Designing a nanobody against a 2Fe-2S ferredoxin-type domain

The target is a 2Fe-2S ferredoxin-type domain-containing protein from Eubacteriales, or possibly one domain of it. Its binding site spans helices, strands and neighbouring loops, and the binder is a 126-residue nanobody. Every structure and outcome here is a computed prediction, not an experimental finding.

Target sequence: MLIECPANTRLQDYLLQNDIHILTACGGRGNCAKCVVRIIKGHATVNTMDQIWFSEEQLLAGYRLGCHVYAKEPLTVEIPN

Starting nanobody: EVQLLESGGGEVQPGGSLRLSCAASGFTVSTYLMSWYRQAPGKQREWVSTILPDGTLYYAESVKGRFTISRDNAKNTLYLQMSSLRAEDTAVYYCAAREKLSSFGFEDFFNKEFYWGQGTLVTVKP

Predicted starting complex, target first:
């Protein structure tokens, strides 16, 4: 599923507002890596937790912990079904 | 079959040192992403440190220079050497483990379990 997240928006909040749920077994803290998403278009910062959970190649392909994603610009995001 | 058993917690004076151990069974620690987390009373669980299968080390800013993560592959055990302990380090410390993901796509992220130990209490006296 692809979604468009507007600029200046925390991805997790936007998904919740639109009744789209990502798995957050750790309560949205990113500790369990179940909240994985893929950034298709736009830039999302790589955080320390992203570096722990994803390989360099996966990070280049756009994988992020969705609960830590903040859209400074509009993002196209792939959400797991 | 996967089990993580923490030990080594206790009471310590400020500035003191402790070494936590996490005995693992059901998998080999050197092939898993191994982490320490902690939870202080009334607070949410926070990440402390991680050692990757290739040996790369990561630390939370609050513990850098004071804590050292390591593992002993012969004993299948993860360690956290804590020094220069402070009152804010008082917490239950948890060992955690997950297989390193090696493929693309979402399915591997959902199929790999994240395992937790029962925790060991560290109390830094005032």
């Amino acid at each position: 599923m692809l979604i468009e997240c507007p600029a200046n928006t925390r991805l997790q909040d936007y998904l919740l507002q639109n009744d789209i749920h990502i798995l957050t077994a750790c309560g949205g803290r990113g500790n369990c890596a179940k909240c994985v998403v893929r950034i298709i278009k736009g830039h999302a910062t790589v955080n320390t937790m992203d570096q722990i959970w994803f390989s360099e190649e996966q990070l280049l392909a756009g994988y992020r912990l969705g609960c830590h994603v903040y859209a400074k610009e509009p993002l196209t995001v792939e959400i797991p079904n | 079959e996967v089990q993580l058993l923490e030990s080594g917690g206790g009471e310590v004076q400020p500035g003191g040192s402790l070494r936590l151990s996490c005995a693992a069974s059901g998998f080999t620690v050197s092939t898993y992403l191994m982490s320490w987390y902690r939870q202080a009373p009334g607070k949410q669980r926070e990440w402390v440190s991680t050692i990757l299968p290739d040996g790369t080390l990561y630390y939370a800013e609050s513990v850098k220079g004071r804590f050292t993560i390591s593992r002993d592959n012969a004993k299948n055990t993860l360690y956290l050497q804590m020094s220069s302990l402070r009152a804010e380090d008082t917490a239950v410390y948890y060992c955690a483990a997950r297989e390193k993901l090696s493929s693309f796509g979402f399915e591997d992220f959902f199929n790999k379990e994240f395992y937790w130990g029962q925790g060991t209490l560290v109390t830094v006296k005032p």

Numbering runs sequentially along each chain and follows no antibody scheme. Each step edits the working design, the best binder so far. Edited residues always belong to the binder, and the residues they touch belong to the target.

Problem 1. Leu33 in CDR1 rests on target Ile52, and Tyr58 in CDR2 covers the target's helical Thr48, Gln51 and Ile52. Are Leu33→Ile and Tyr58→Trp predicted to strengthen the binder's hold?

Solution. No, predicted binding stays roughly where it was, and neither edit is kept. Trp58 covers the same residues, Ile33 only grazes Ile52, and binder Leu101 gains contact with target Phe54. Another large aromatic seems acceptable at 58.

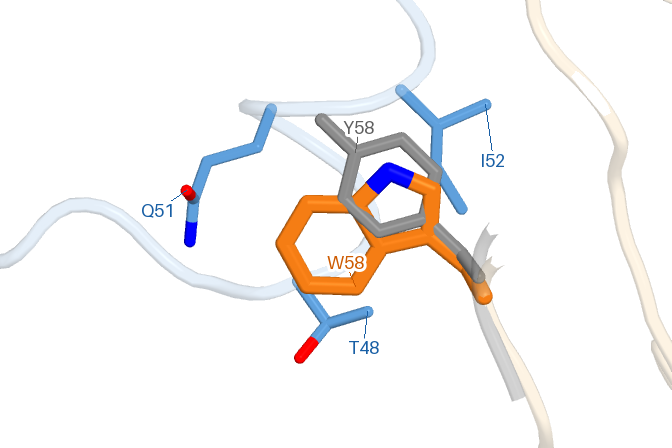
Tyr58→Trp beside target Thr48, Gln51 and Ile52, with the old side chain gray, the new one orange and target residues blue. The close-ups each come from a single predicted structure, whose polar contacts are dashed; some don't hold up in repeat predictions, and the text doesn't count them.

Problem 2. Phe104 in CDR3 lies against target Glu57, Gln58, Ala61 and Tyr63. Will Phe104→Trp, with Tyr58→Asn at the helix contact, let the modelled binder engage more strongly?

Solution. No, less strongly, and both are dropped. The variant has no reliable predicted placement. Asparagine may cover too little helix, or tryptophan may crowd its site.

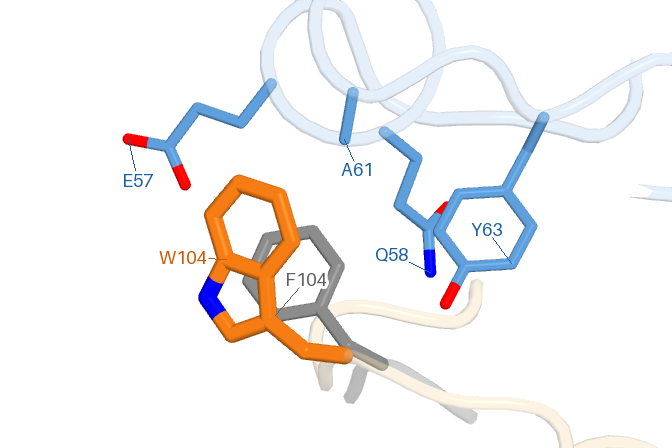
Phe104→Trp beside target Glu57, Gln58, Ala61 and Tyr63.

Problem 3. Leu52 in CDR2 grazes target Ile52, which binder Tyr58 also touches, and Leu101 in CDR3 grazes target Gln58. Would Leu52→Tyr, Tyr58→Phe and Leu101→Trp make predicted binding worse or better?

Solution. Worse, so the working design stands. The new contacts are uncertain. Added bulk at either leucine position could be responsible, as could the loss of Tyr58's hydroxyl.

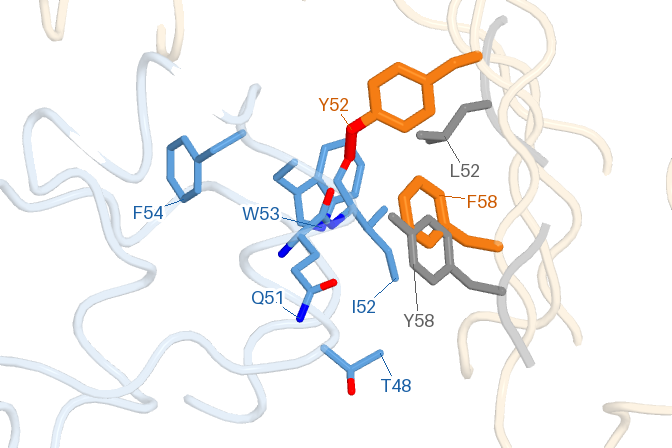
Tyr58→Phe and Leu52→Tyr near target Thr48, Gln51 and Ile52.

Problem 4. In CDR3, Leu101 skims target Gln58, and Gly105's backbone hydrogen-bonds to target Tyr63. Phe106 sits on a patch, mostly strand, formed by Val36, Val37, Arg38, Tyr63, Glu78, Ile79 and Pro80. Do Leu101→Phe, Gly105→Asn and Phe106→Trp sacrifice predicted binding strength?

Solution. No, predicted strength is preserved, though the edits are not kept. Phe101 reaches target Ala33, Val36, Trp53 and Phe54, but Asn105 makes no lasting contact and Trp106 loses Ile79. Gains and losses may cancel.

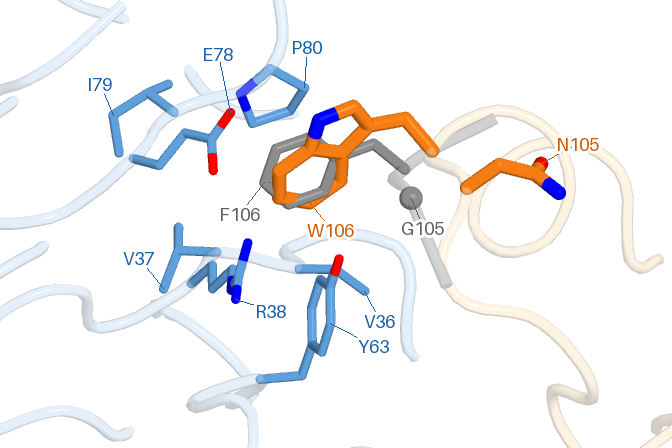
Phe106→Trp and Gly105→Asn near target Val36, Arg38, Tyr63 and Pro80.

Problem 5. Phe110 in CDR3 touches target Leu23 and Pro80 and makes a backbone hydrogen bond to Lys34, while Leu52 brushes target Ile52. Which direction does predicted affinity move with Leu52→Tyr and Phe110→Leu?

Solution. Downward, and the pair is dropped. No dependable structure shows why, but tyrosine at 52 now appears in two losing variants and may be too bulky.

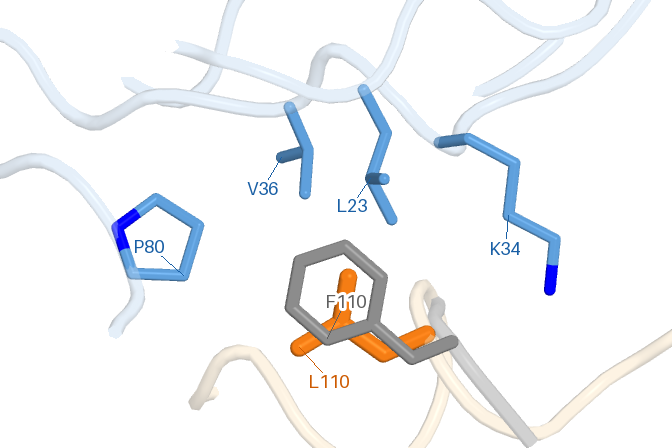
Phe110→Leu beside target Leu23, Lys34, Val36 and Pro80.

Problem 6. Tyr58 meets the target helix around Gln51, and Phe104 meets the surface around target Ala61. Are Tyr58→Met and Phe104→Tyr expected to strengthen the hold?

Solution. No, predicted binding gets weaker, and neither is kept. The pose is unresolved. Flexible methionine may be a poor substitute for a flat ring, or the added hydroxyl at 104 may lack a partner.

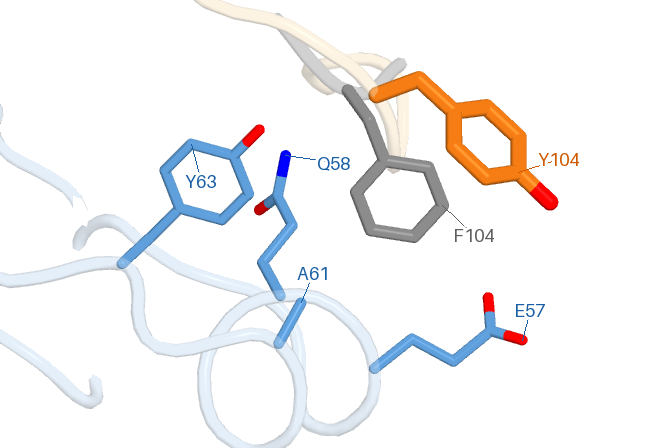
Phe104→Tyr beside target Glu57, Gln58, Ala61 and Tyr63.

Problem 7. Leu33 and CDR2's Thr50 both press against target Ile52. Will Leu33→Phe and Thr50→Val let the modelled binder engage more strongly?

Solution. No, less strongly, so both are dropped. No trustworthy pose emerges. A ring at 33 may crowd Ile52, or threonine's hydroxyl may matter, since valine is similar in size.

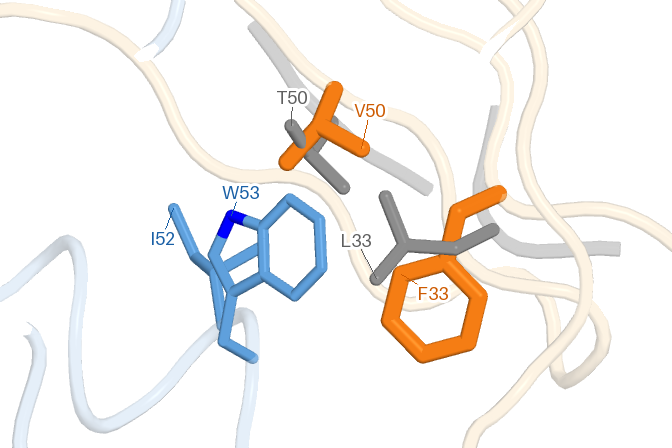
Leu33→Phe and Thr50→Val beside target Ile52 and Trp53.

Problem 8. Leu33 touches target Ile52, and Arg98 in CDR3 lies against the adjacent Trp53. Would Leu33→Trp and Arg98→Phe make predicted binding worse or better?

Solution. Worse, leaving the working design unchanged. Contacts cannot be assigned, but a second loss with an aromatic at 33 suggests that room there is limited.

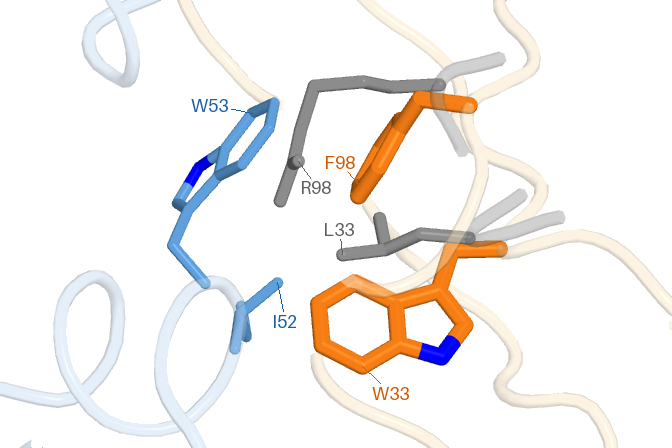
Leu33→Trp and Arg98→Phe beside target Ile52 and Trp53.

Problem 9. Arg98 contacts target Trp53, and Phe110 contacts target Leu23, Lys34 and Pro80. Does pairing Arg98→Phe with Phe110→Leu sacrifice predicted binding strength?

Solution. No, predicted strength improves, and both edits enter the working design. Phe98 rests on Trp53, plausibly a favorable meeting of rings. Leu110 keeps the backbone bond to Lys34 and also leans against that residue. Binder Lys100 and Leu101 gain hydrogen bonds to target Ile52 and Gln58, respectively. Neither edit earns sole credit, but their success points to Tyr52 and Trp33 as the likely liabilities in steps 5 and 8.

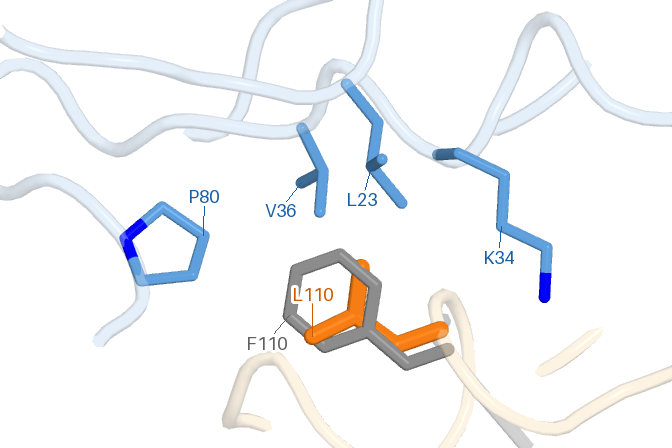
Phe110→Leu among target Leu23, Lys34, Val36 and Pro80.

Problem 10. Thr50 touches target Ile52, Ser103 in CDR3 bonds through its backbone to target Gln58, and Phe106 covers the strand patch. Which direction does predicted affinity move with Thr50→Asp, Ser103→Gln and Phe106→Leu?

Solution. Downward, and all three are dropped. The placement is uncertain, but a charge beside nonpolar Ile52 could be costly, and leucine may underfill the patch.

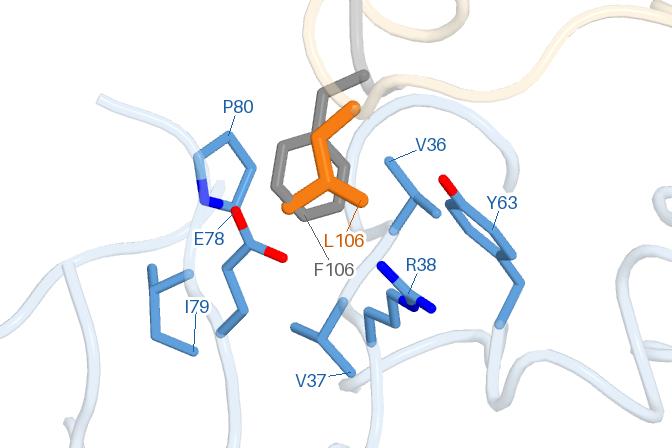
Phe106→Leu near target Val36, Arg38, Tyr63 and Pro80.

Problem 11. Phe106 covers the strand patch, and its CDR3 neighbour Phe109 touches target Val36 and Phe54. Are Phe106→Asp and Phe109→Ser predicted to strengthen the hold?

Solution. No, predicted binding gets far weaker, and neither is kept. The variant finds no convincing pose. Replacing two rings with small charged or polar groups probably strips away much of the hydrophobic contact.

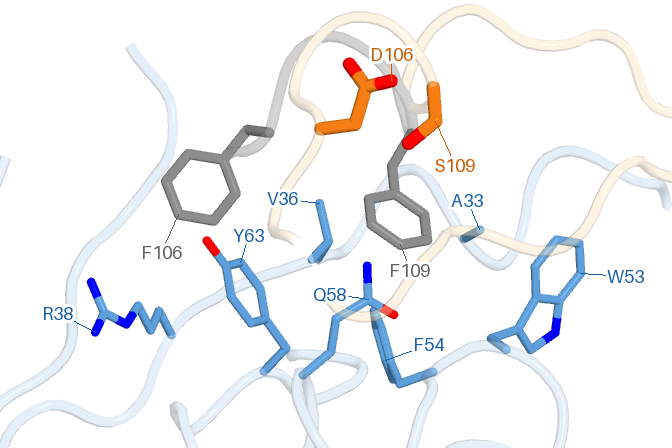
Phe106→Asp and Phe109→Ser, laid onto the earlier design's pose, near target Val36, Phe54 and Tyr63.

Problem 12. In CDR3, Lys100 hydrogen-bonds to the backbone of target Ile52 and touches Phe54, while Phe114 rests on target Trp53. Will Lys100→Arg and Phe114→Ile let the modelled binder engage more strongly?

Solution. Yes, more strongly, and both are carried forward. Arg100 bonds to the backbone of Phe54, and Ile114 touches target Cys32 as well as Trp53. Arginine's several hydrogen-bond donors may suit exposed backbone oxygens, and isoleucine may fit more snugly, but their effects are not separated.

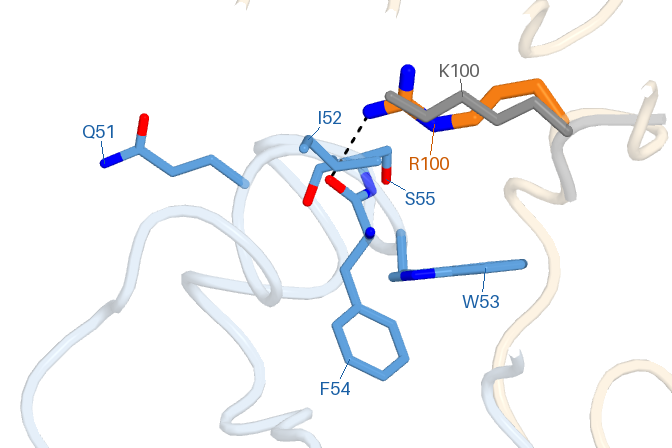
Lys100→Arg beside target Gln51 through Ser55.

Problem 13. Leu52 skims target Gln51 and Ile52, Tyr58 covers that helix and now hydrogen-bonds to Gln51, and Phe109 touches target Ala33, Val36 and Phe54. Would Leu52→Met, Tyr58→Val and Phe109→Gln make predicted binding worse or better?

Solution. Worse, so none is kept. Met52 settles against Ile52, but Val58 hardly reaches the helix and loses the hydrogen bond, and Gln109 retains only Val36. Losing two rings probably outweighs methionine's gain.

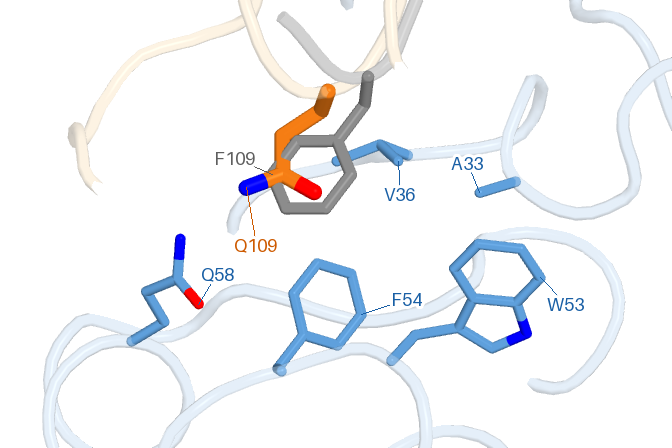
Phe109→Gln near target Ala33, Val36 and Phe54.

Problem 14. Leu101 and Ser103 hydrogen-bond to target Gln58, and Gly105 to target Tyr63, all through their backbones. Do Leu101→Ala, Ser103→Gly and Gly105→Ser sacrifice predicted binding strength?

Solution. No, predicted strength improves, and all three join the working design. Both bonds to Gln58 survive. Ser105 only brushes Tyr63, but binder Phe104 now makes a backbone bond to it and Phe109 touches it. Binder Arg100 gains a bond to target Gln51's backbone. Smaller side chains at 101 and 103 may let the loop settle better, though no edit is isolated.

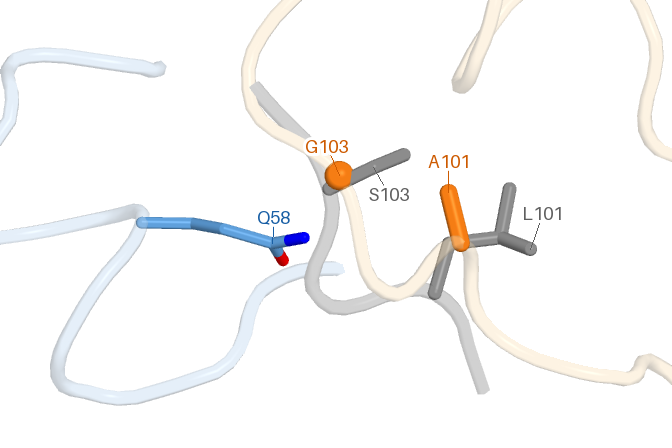
Leu101→Ala and Ser103→Gly beside target Gln58.

Problem 15. Thr50 touches target Ile52, and Arg100 now bonds to the backbone of target Gln51 and Ile52. Which direction does predicted affinity move with Thr50→Leu and Arg100→Asp?

Solution. Sharply downward, and both are dropped. No reliable pose is available. Aspartate cannot donate hydrogen bonds to backbone oxygens, which is one likely cost, and leucine may crowd Ile52.

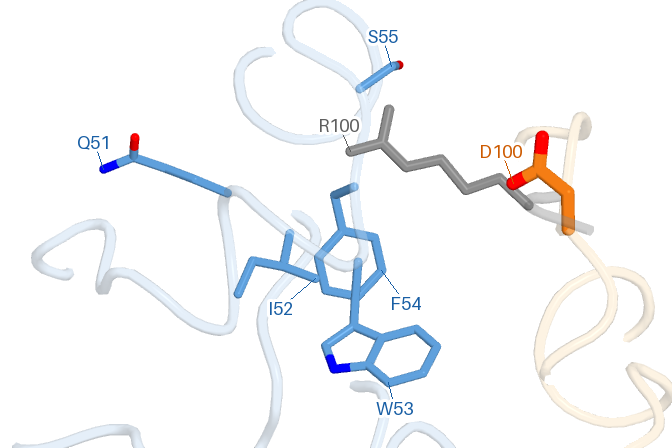
Arg100→Asp beside target Gln51 through Ser55.

Problem 16. Leu33 touches target Ile52 and Trp53, while Arg100 holds the backbone of target Gln51 and Ile52. Are Leu33→Tyr and Arg100→His expected to strengthen the hold?

Solution. No, predicted binding gets far weaker, and neither is kept. Tyr33 retains Ile52 but loses Trp53. His100 bonds instead to the backbone of target Trp53 and Ser55, and touches Phe54 and Ser55. These contacts alone do not explain so large a drop, though it fits the earlier losses with aromatics at 33.

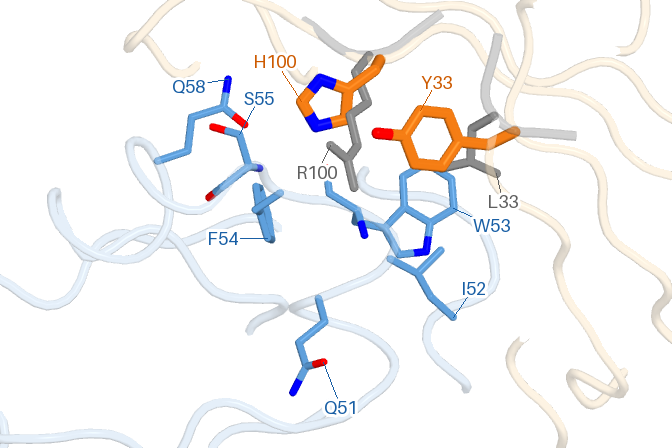
Arg100→His and Leu33→Tyr near target Gln51 through Ser55.

The best design is the one from step 14, carrying Arg98→Phe, Lys100→Arg, Leu101→Ala, Ser103→Gly, Gly105→Ser, Phe110→Leu and Phe114→Ile, all in CDR3. It is predicted to bind far better than the start, with moderate confidence in its modelled interface.

Final nanobody: EVQLLESGGGEVQPGGSLRLSCAASGFTVSTYLMSWYRQAPGKQREWVSTILPDGTLYYAESVKGRFTISRDNAKNTLYLQMSSLRAEDTAVYYCAAFERASGFSFEDFLNKEIYWGQGTLVTVKP

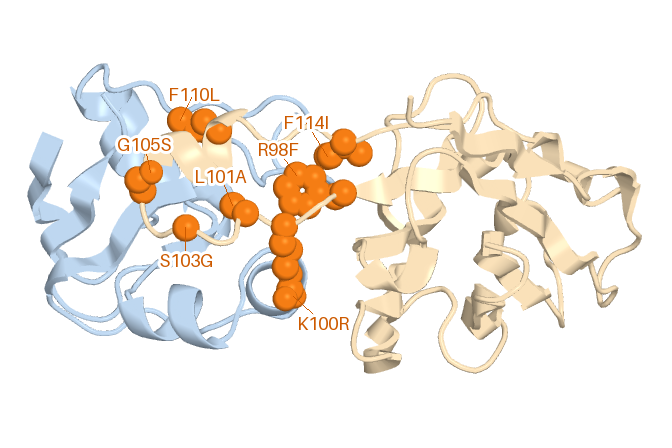
The final complex, with the target pale blue, the binder pale orange and side chains that differ from the start as orange spheres.

Against this target, the predictions favor a CDR3 that lays hydrophobic side chains across the site. Binder Phe104, Phe106 and Phe109 surround target Tyr63 and cover the nearby strands and helix, Phe98 and Ile114 meet target Trp53, and Leu110 meets target Lys34, Val36 and Pro80. Polar contacts complete the fit: binder Arg100 bonds to the helix backbone, small residues at 101 and 103 present their backbones to target Gln58, and binder Glu113 forms a salt bridge with target Lys34. Around target Ile52, the favored binder residues are an aliphatic at 33, threonine at 50 and tyrosine or tryptophan at 58, alongside the unedited framework Trp47.

The predictions disfavor aromatics at binder position 33, tyrosine at 52, replacements for Thr50, nonaromatic residues at 58, 106 or 109, enlargement of Phe104, and aspartate or histidine at 100. Because every step combines edits, each of these preferences remains an inference.